# A minibinder at the strand edge of a Roadblock/LAMTOR2 domain

The target was a Roadblock/LAMTOR2 domain-containing protein from an unclassified member of the Planctomycetota, possibly represented here by a single domain. Its site combined an exposed strand edge with a neighboring helical surface of nonpolar and acidic residues. All structures and binding effects described here were computed, and none was measured.

Target sequence: MDVCKTTVSDPQTLSERIAREVFDVLPERGPILVIMDRDGEPWISHPEEFASLGVDATLLKDLRAKVDDGAEPVITQVGETSVTVAQLATDQSDYGYVAVVLPRCTPESALTHIDLVEALLSQVALIARLVEKTASLTCGQMNRYSGLAFSLN

Starting binder, 75 residues: MEEVIKIEAGGEDNYPVTVADWEISAEVDDDNTDVIIYFRDIRKNRSWRLWLPRPEAEDYEELLLRVAEALAARR

In silico complex, binder last:
């Protein structure tokens, strides 16, 4: 059980799957989401637009460090862009970080729409739980099938 | 019931204030030019941090007032 879950649940692999599932349900226009693993490797929903906003790797590293030092999401400003970084984790595992990037948005404007940011973070957290549960169920079915085969022998 | 927020800026003590269902406080790093504003949605017990460079021409108290006004406006 633990070996199967460890093999299937490679943190980098699940972080990438979470990013893919999140991006599949995002509207074509809207907030930019950045999913990062524990090492800071990023997957970006709209990479060309994100590149134009001046959010560099040093800032993201500092934001990740602040998230590691506290539990609360951290909101900052780059030019006219609001960036919110939160931990991407389930009750079982820490998969890294998620950033919600709102172009053309002041900190005050982002705060007036904080329910939207919270909903996006909650949706990402829900998707992470579903990806994790699916991986766990797949591993459990493999173990159950293998155990049944032994019993029939 | 809107309250005028009276937040002491630049002092050694930063006490939380309550605006509508939000608890707001601030921290200034003496060795750094950053301001961190902590705000907690009291009903959800959900907390957030706003991290901004300390405005060189602006008191952090005015920044806290703008944050409080933004949070109150969302109701």
């Amino acid at each position: 059980m633990d070996v199967c879950k460890t093999t299937v649940s490679d943190p980098q692999t699940l972080s990438e799957r979470i990013a893919r599932e999140v991006f599949d349900v995002l509207p074509e226009r809207g907030p930019i989401l950045v999913i990062m693993d524990r090492d800071g490797e990023p997957w970006i929903s709209h990479p060309e637009e994100f590149a134009s906003l001046g959010v560099d790797a040093t800032l993201l590293k500092d934001l990740r460090a602040k998230v590691d030092d506290g539990a609360e999401p951290v909101i900052t400003q780059v030019g006219e862009t609001s960036v919110t970084v939160a931990q991407l984790a389930t009750d079982q595992s820490d998969y890294g970080y998620v950033a919600v990037v709102l172009p053309r948005c002041t900190p005050e404007s982002a705060l007036t729409h904080i329910d939207l940011v919270e909903a996006l973070l909650s949706q990402v957290a829900l998707i992470a739980r579903l990806v994790e549960k699916t991986a766990s169920l797949t591993c459990g079915q493999m173990n159950r099938y293998s155990g049944l085969a032994f019993s029939l022998n | 019931m809107e309250e005028v927020i009276k937040i002491e800026a630049g002092g050694e003590d930063n006490y939380p204030v309550t605006v509508a269902d939000w608890e707001i406080s601030a921290e200034v790093d003496d060795d750094n030019t950053d301001v961190i504003i902590y705000f907690r949605d009291i009903r959800k017990n959900r907390s957030w941090r706003l991290w901004l460079p300390r405005p060189e021409a602006e008191d952090y108290e005015e920044l806290l007032l703008r944050v409080a006004e933004a949070l109150a406006a969302r109701r």

The binder's fourth strand paired with the target backbone at Pro73 and Ile75, while its second helix lay against target Glu108 and Leu111. Every substitution below was made in the binder, each round starting from the best sequence so far, the working design.

## 1. Arg49Lys

Arg49, on the pairing strand, formed a salt bridge with target Glu72, hydrogen-bonded to the backbone of Lys66 and Glu72, and touched Gly70 and Val74. Lysine ranked better and was carried forward. It kept the salt bridge, the Lys66 bond, the Val74 contact and the strand pairing. Its smaller charged tip may have fitted more easily, although the contacts alone did not explain the gain.

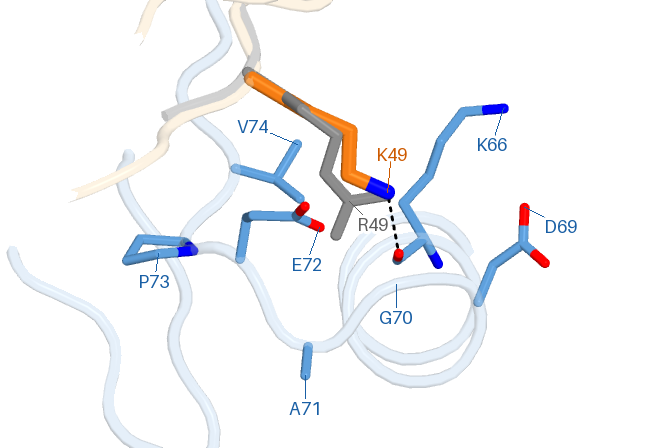
Arg49Lys beside target Lys66, Glu72 and Val74, with the old side chain gray, the new one orange and target residues blue. The close-ups each come from a single predicted structure, whose polar contacts are dashed; the description keeps to bonds found in a majority of the models.

## 2. Thr18Glu

Thr18, in the first strand, had no steady contact with the target. The ranking was essentially unchanged, and threonine stayed. Glutamate likewise found no partner.

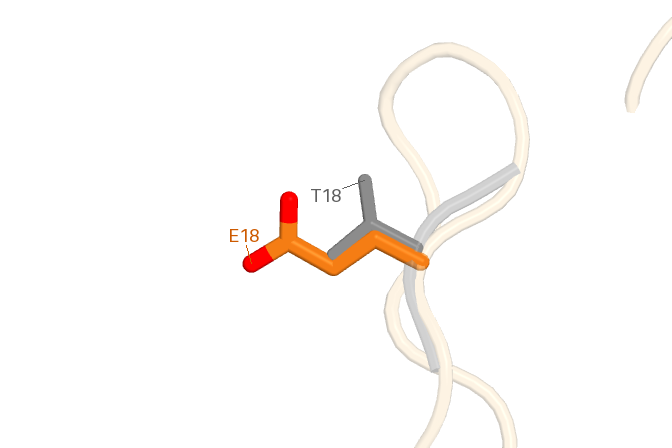
Thr18Glu, with no target residue near enough to draw.

## 3. Asp31Arg, Trp51Phe and Arg75Gln

Loop residue Asp31 made no steady contact. Trp51, on the pairing strand, rested against target Asp62, Leu63 and Lys66, and terminal Arg75 shared a backbone hydrogen bond with target Thr112. The calculation favored the combination, and all three entered the working design.

Phe51 lay against target Lys66 and Val74 with its backbone bonds intact. Gln75 added packing against target Thr112 and His113, while Arg31 remained unengaged. Binder Leu50 also reached target Leu111, although Lys49 lost its bond to target Lys66. Snugger packing was a plausible cause, but no single substitution could be credited.

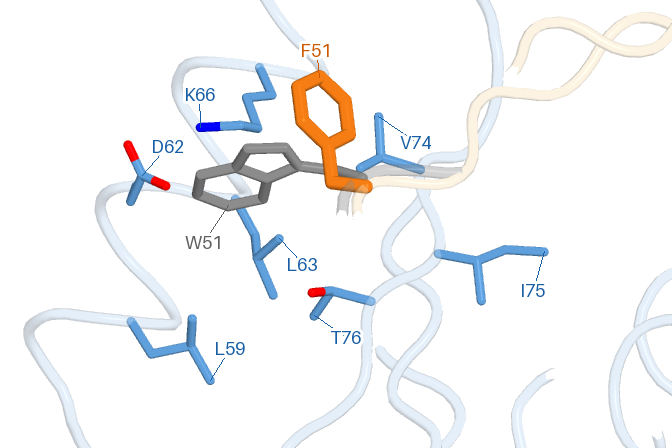
Trp51Phe among target Asp62, Leu63, Lys66 and Val74.

## 4. Pro16Arg, Asp34Glu and Leu63Ala

None of these positions, in a loop, the third strand and the second helix respectively, steadily touched the target. The variant ranked worse. Glu34 gained a salt bridge to target Lys66, but binder Leu50 lost target Leu111. Removing a proline and a bulky leucine may have loosened the binder's own structure.

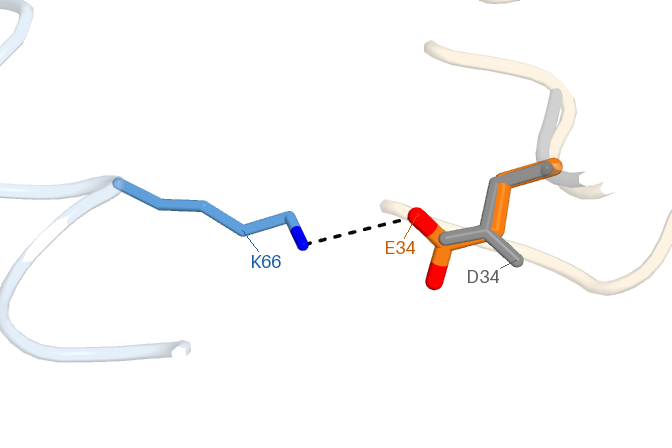
Asp34Glu beside target Lys66.

## 5. Asp34Glu, Leu50Tyr and Glu56Asp

Leu50 sat against target Ile75 and Leu111, whereas Asp34 and loop residue Glu56 had no steady partners. This set was strongly disfavored. Glu34 again paired with target Lys66, and Tyr50 added contacts with target Thr76 and Pro107 and a hydrogen bond to Gln77. Binder Lys49, Leu52 and Ala70 each lost a contact, suggesting that the ring displaced its surroundings.

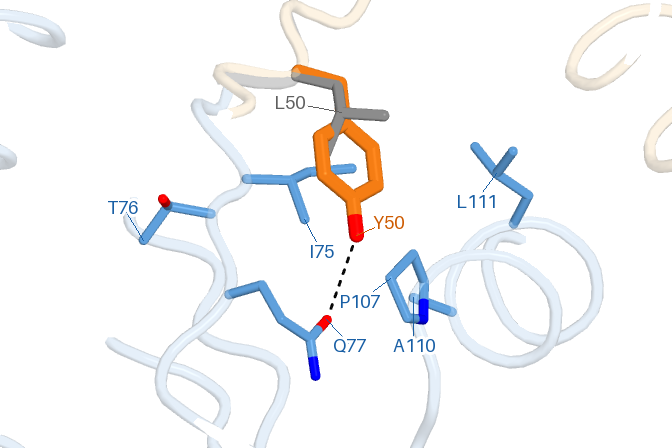
Leu50Tyr near target Ile75, Gln77, Pro107 and Leu111.

## 6. Val19Thr, Leu50Tyr and Val67Ala

Val19, in the first strand, made no steady contact, while Leu50 and helical Val67 both touched target Leu111. The result ranked far worse. Tyr50 again reached target Gln77, Ala67 only grazed Leu111, and binder Lys44 lost its salt bridge to target Asp115. Either the added bulk or the thinner helix packing could have been responsible.

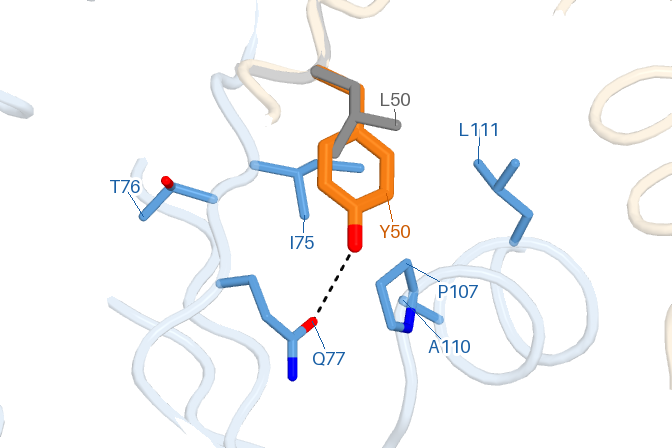
Leu50Tyr with target Ile75, Gln77, Ala110 and Leu111.

## 7. Lys49Arg, Leu50Arg and Ala73Arg

Lys49 rested on target Val74, Leu50 spanned target Ile75 and Leu111, and helical Ala73 brushed target Thr112. The calculation strongly disfavored the three arginines. Arg49 formed a salt bridge with target Glu72, and Arg73 remained peripheral. Arg50 hydrogen-bonded to the backbone of target Pro107, but placed a charge among nonpolar side chains, probably at a cost in lost hydration.

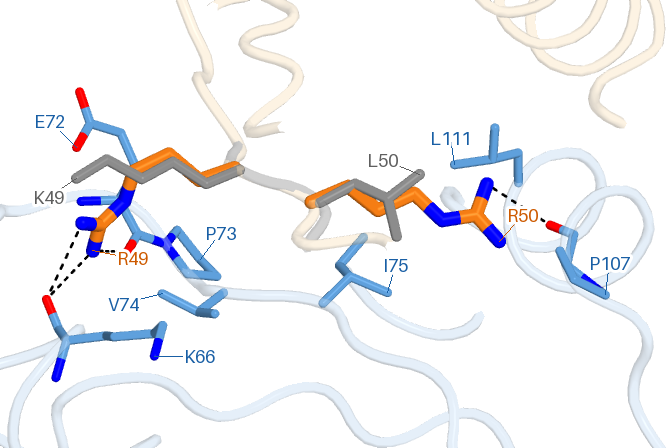
Lys49Arg and Leu50Arg near target Glu72, Ile75, Pro107 and Leu111.

## 8. Leu50Tyr

Here Leu50, between target Ile75 and Leu111, was replaced on its own. Tyrosine ranked far worse, despite keeping both contacts, reaching target Thr76 and Pro107, and bonding to Gln77. It was therefore enough by itself to cause a loss like those of rounds 5 and 6. The space apparently suited a compact aliphatic group better than a rigid ring with a polar tip.

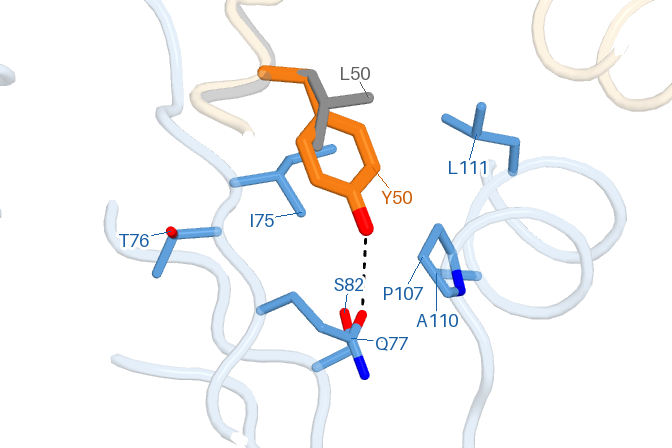
Leu50Tyr amid target Ile75, Thr76, Gln77, Pro107 and Leu111.

## 9. Phe51Asp, Ala70Gln and Gln75Glu

Phe51 covered target Lys66 and Val74, helical Ala70 sat close to target Glu108, Leu111 and Thr112, and Gln75 touched target Thr112 and His113. Together, the substitutions were heavily disfavored. Asp51 formed a salt bridge with Lys66 but left Val74. Gln70 bonded to the target helix backbone, while Glu75 lost its backbone bond and lay near acidic target Asp115. The new polar contacts seemingly could not repay the lost nonpolar cover and possible crowding.

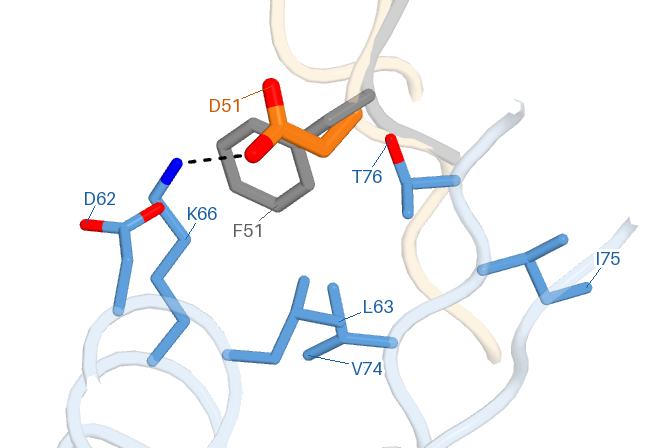
Phe51Asp beside target Lys66 and Val74.

## 10. Arg31Tyr, Arg46Glu and Ala73Glu

Arg46, on the fourth strand, touched target Pro73 and formed a salt bridge with Glu118. Arg31 had no partner, and Ala73 skimmed target Thr112. The variant ranked worse. Positions 31 and 73 stayed marginal, but Glu46 now faced Glu118 with the same charge, making repulsion the likeliest explanation.

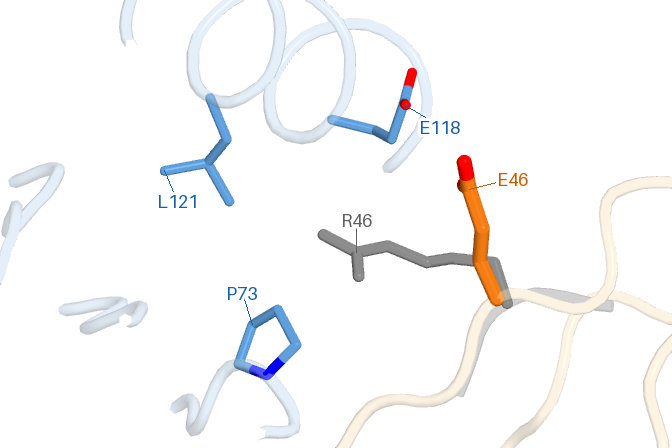
Arg46Glu near target Pro73, Glu118 and Leu121.

## 11. Trp22Phe, Lys44Val and Arg74Met

Trp22, in the second strand, touched target Ile114. Loop residue Lys44 paired with target Asp115 and Glu118, and Arg74, near the chain end, met target Thr112 and Asp115. A far worse ranking followed. Phe22 and Val44 made no steady contacts, and Met74 kept only Thr112. The loss probably reflected both the missing salt bridges and the reduced cover on Ile114.

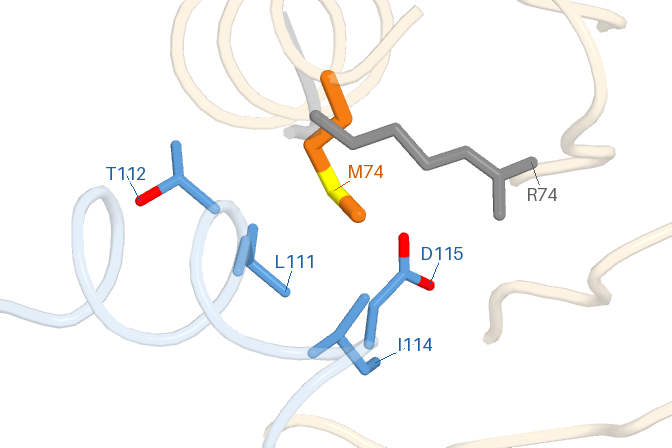
Arg74Met near target Thr112, Ile114 and Asp115.

## 12. Ala73Asn, Arg74Tyr and Gln75Tyr

All three terminal residues met target Thr112, Ala73 only lightly, with Arg74 also engaging Asp115 and Gln75 touching His113. The calculation disfavored the new tail. Asn73 lost contact, Tyr74 made no salt bridge, and Tyr75 kept only its packing on Thr112. The rings appeared to be poor replacements for the polar interactions.

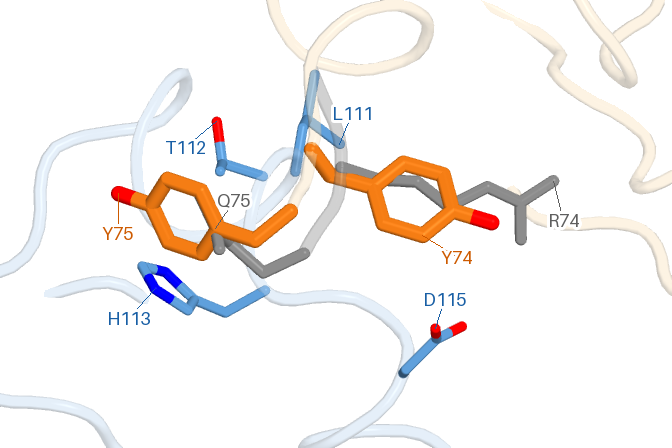
Arg74Tyr and Gln75Tyr beside target Thr112, His113 and Asp115.

## 13. Val17Ala

Val17, in the first strand, made no steady target contact. Alanine ranked about the same and was not retained. It too lay outside the interface.

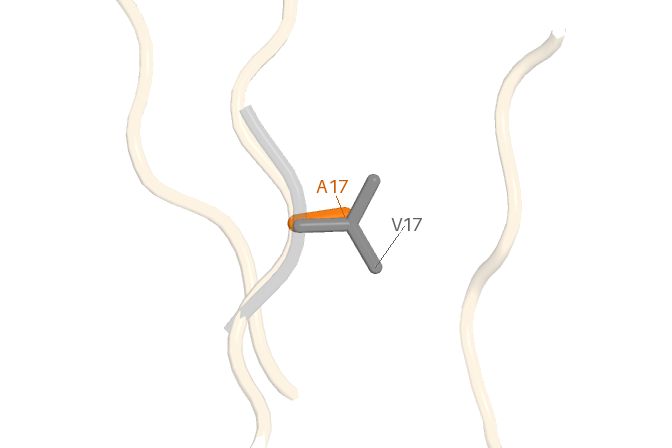
Val17Ala, with no target residue close enough to show.

## 14. Lys49Thr

Lys49 paired through its backbone with target Pro73 and Ile75 and lay against Val74. Threonine was strongly disfavored. It preserved the pairing and hydrogen-bonded to target Glu72, but no longer touched Val74. Lysine's long aliphatic stem, and perhaps its charge near Glu72, seemed to matter more than the new bond.

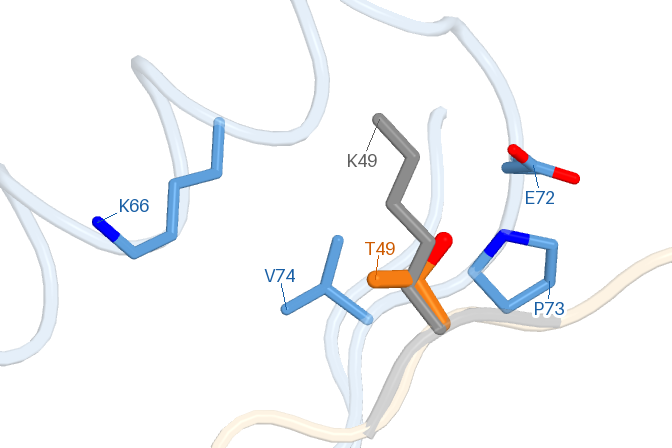
Lys49Thr near target Glu72, Pro73 and Val74.

## 15. Leu71Val

Leu71, in the second helix, pressed against target Leu111. Valine ranked far worse. It still touched Leu111, but binder Leu50 and Val67 no longer did. The shorter, β-branched side chain, which also suits helices less well, probably disturbed the whole nonpolar cluster.

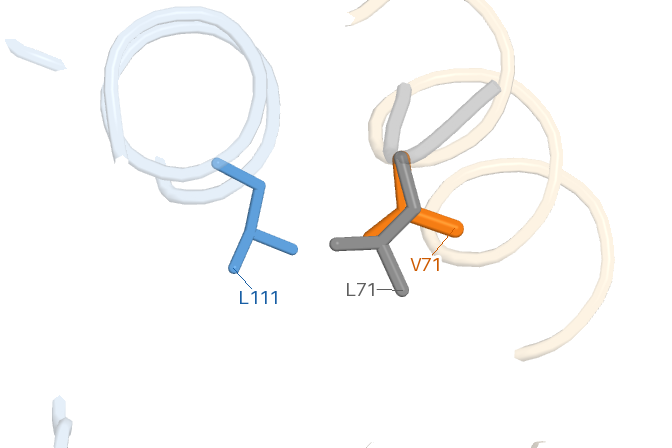
Leu71Val against target Leu111.

## 16. Lys44Arg, Phe51Ala and Arg74Lys

Lys44 and Arg74 supplied salt bridges to the acidic target helix, and Phe51 covered target Lys66 and Val74. This combination was heavily disfavored. Both basic replacements kept their salt bridges, whereas Ala51 lost Val74 and binder Leu50 lost target Leu111. Removal of the ring was the leading suspect, although it was not tested alone.

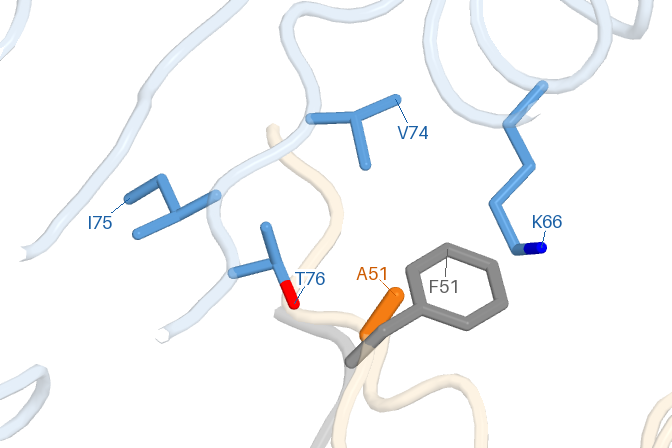
Phe51Ala beside target Lys66 and Val74.

## 17. Lys49Gln, Leu71Phe and Arg74Glu

Lys49 touched target Val74, Leu71 touched target Leu111, and Arg74 paired with target Asp115. The variant ranked far worse. Gln49 left Val74, and Phe71 extended to target Thr112 while binder Ala70 lost Leu111. Neither Glu74 nor binder Lys44 formed a salt bridge to Asp115. Packing and charge complementarity probably both suffered.

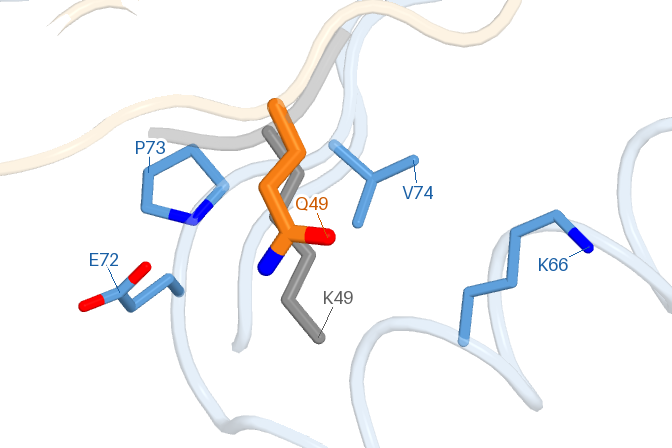
Lys49Gln near target Lys66, Glu72 and Val74.

## The resulting design

The best design was that of round 3, carrying Asp31Arg, Arg49Lys, Trp51Phe and Arg75Gln. It ranked far better than the starting binder, and its interface was predicted with confidence.

Final sequence: MEEVIKIEAGGEDNYPVTVADWEISAEVDDRNTDVIIYFRDIRKNRSWKLFLPRPEAEDYEELLLRVAEALAARQ

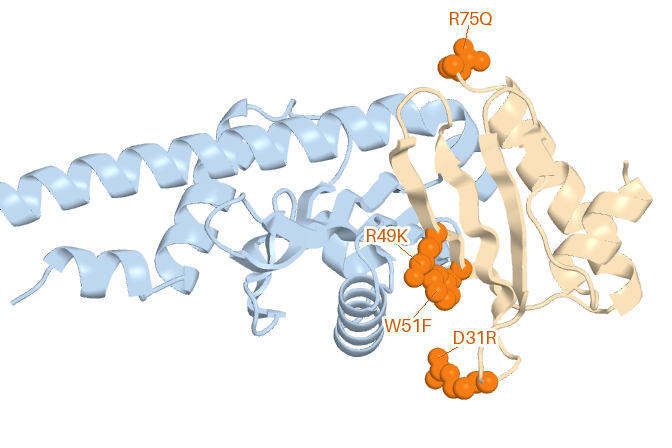
The final complex, with the target pale blue, the binder pale orange and the substituted side chains as orange spheres.

## What the target asked of a binder

The predictions favored a strand paired with target Pro73 and Ile75, carrying lysine at binder position 49, leucine at 50 and, less certainly, phenylalanine at 51. Binder Trp48 lay across target Ile114, Val117 and Leu121 but was never varied. Around target Leu111, the favored arrangement was a close nonpolar cluster of binder Leu50, Val67, Ala70 and Leu71. Basic residues at binder positions 44, 46 and 74 complemented target Asp115 and Glu118, and Gln75 rested on target Thr112 and His113, although the evidence for these came from combined substitutions.

The clearest things to avoid were threonine at 49, tyrosine at 50 and valine at 71, each strongly disfavored alone. Variants that removed the ring at 51 or the positive charges facing the acidic helix also ranked worse. An extra hydrogen bond or salt bridge did not improve predicted binding when it came at the expense of existing packing.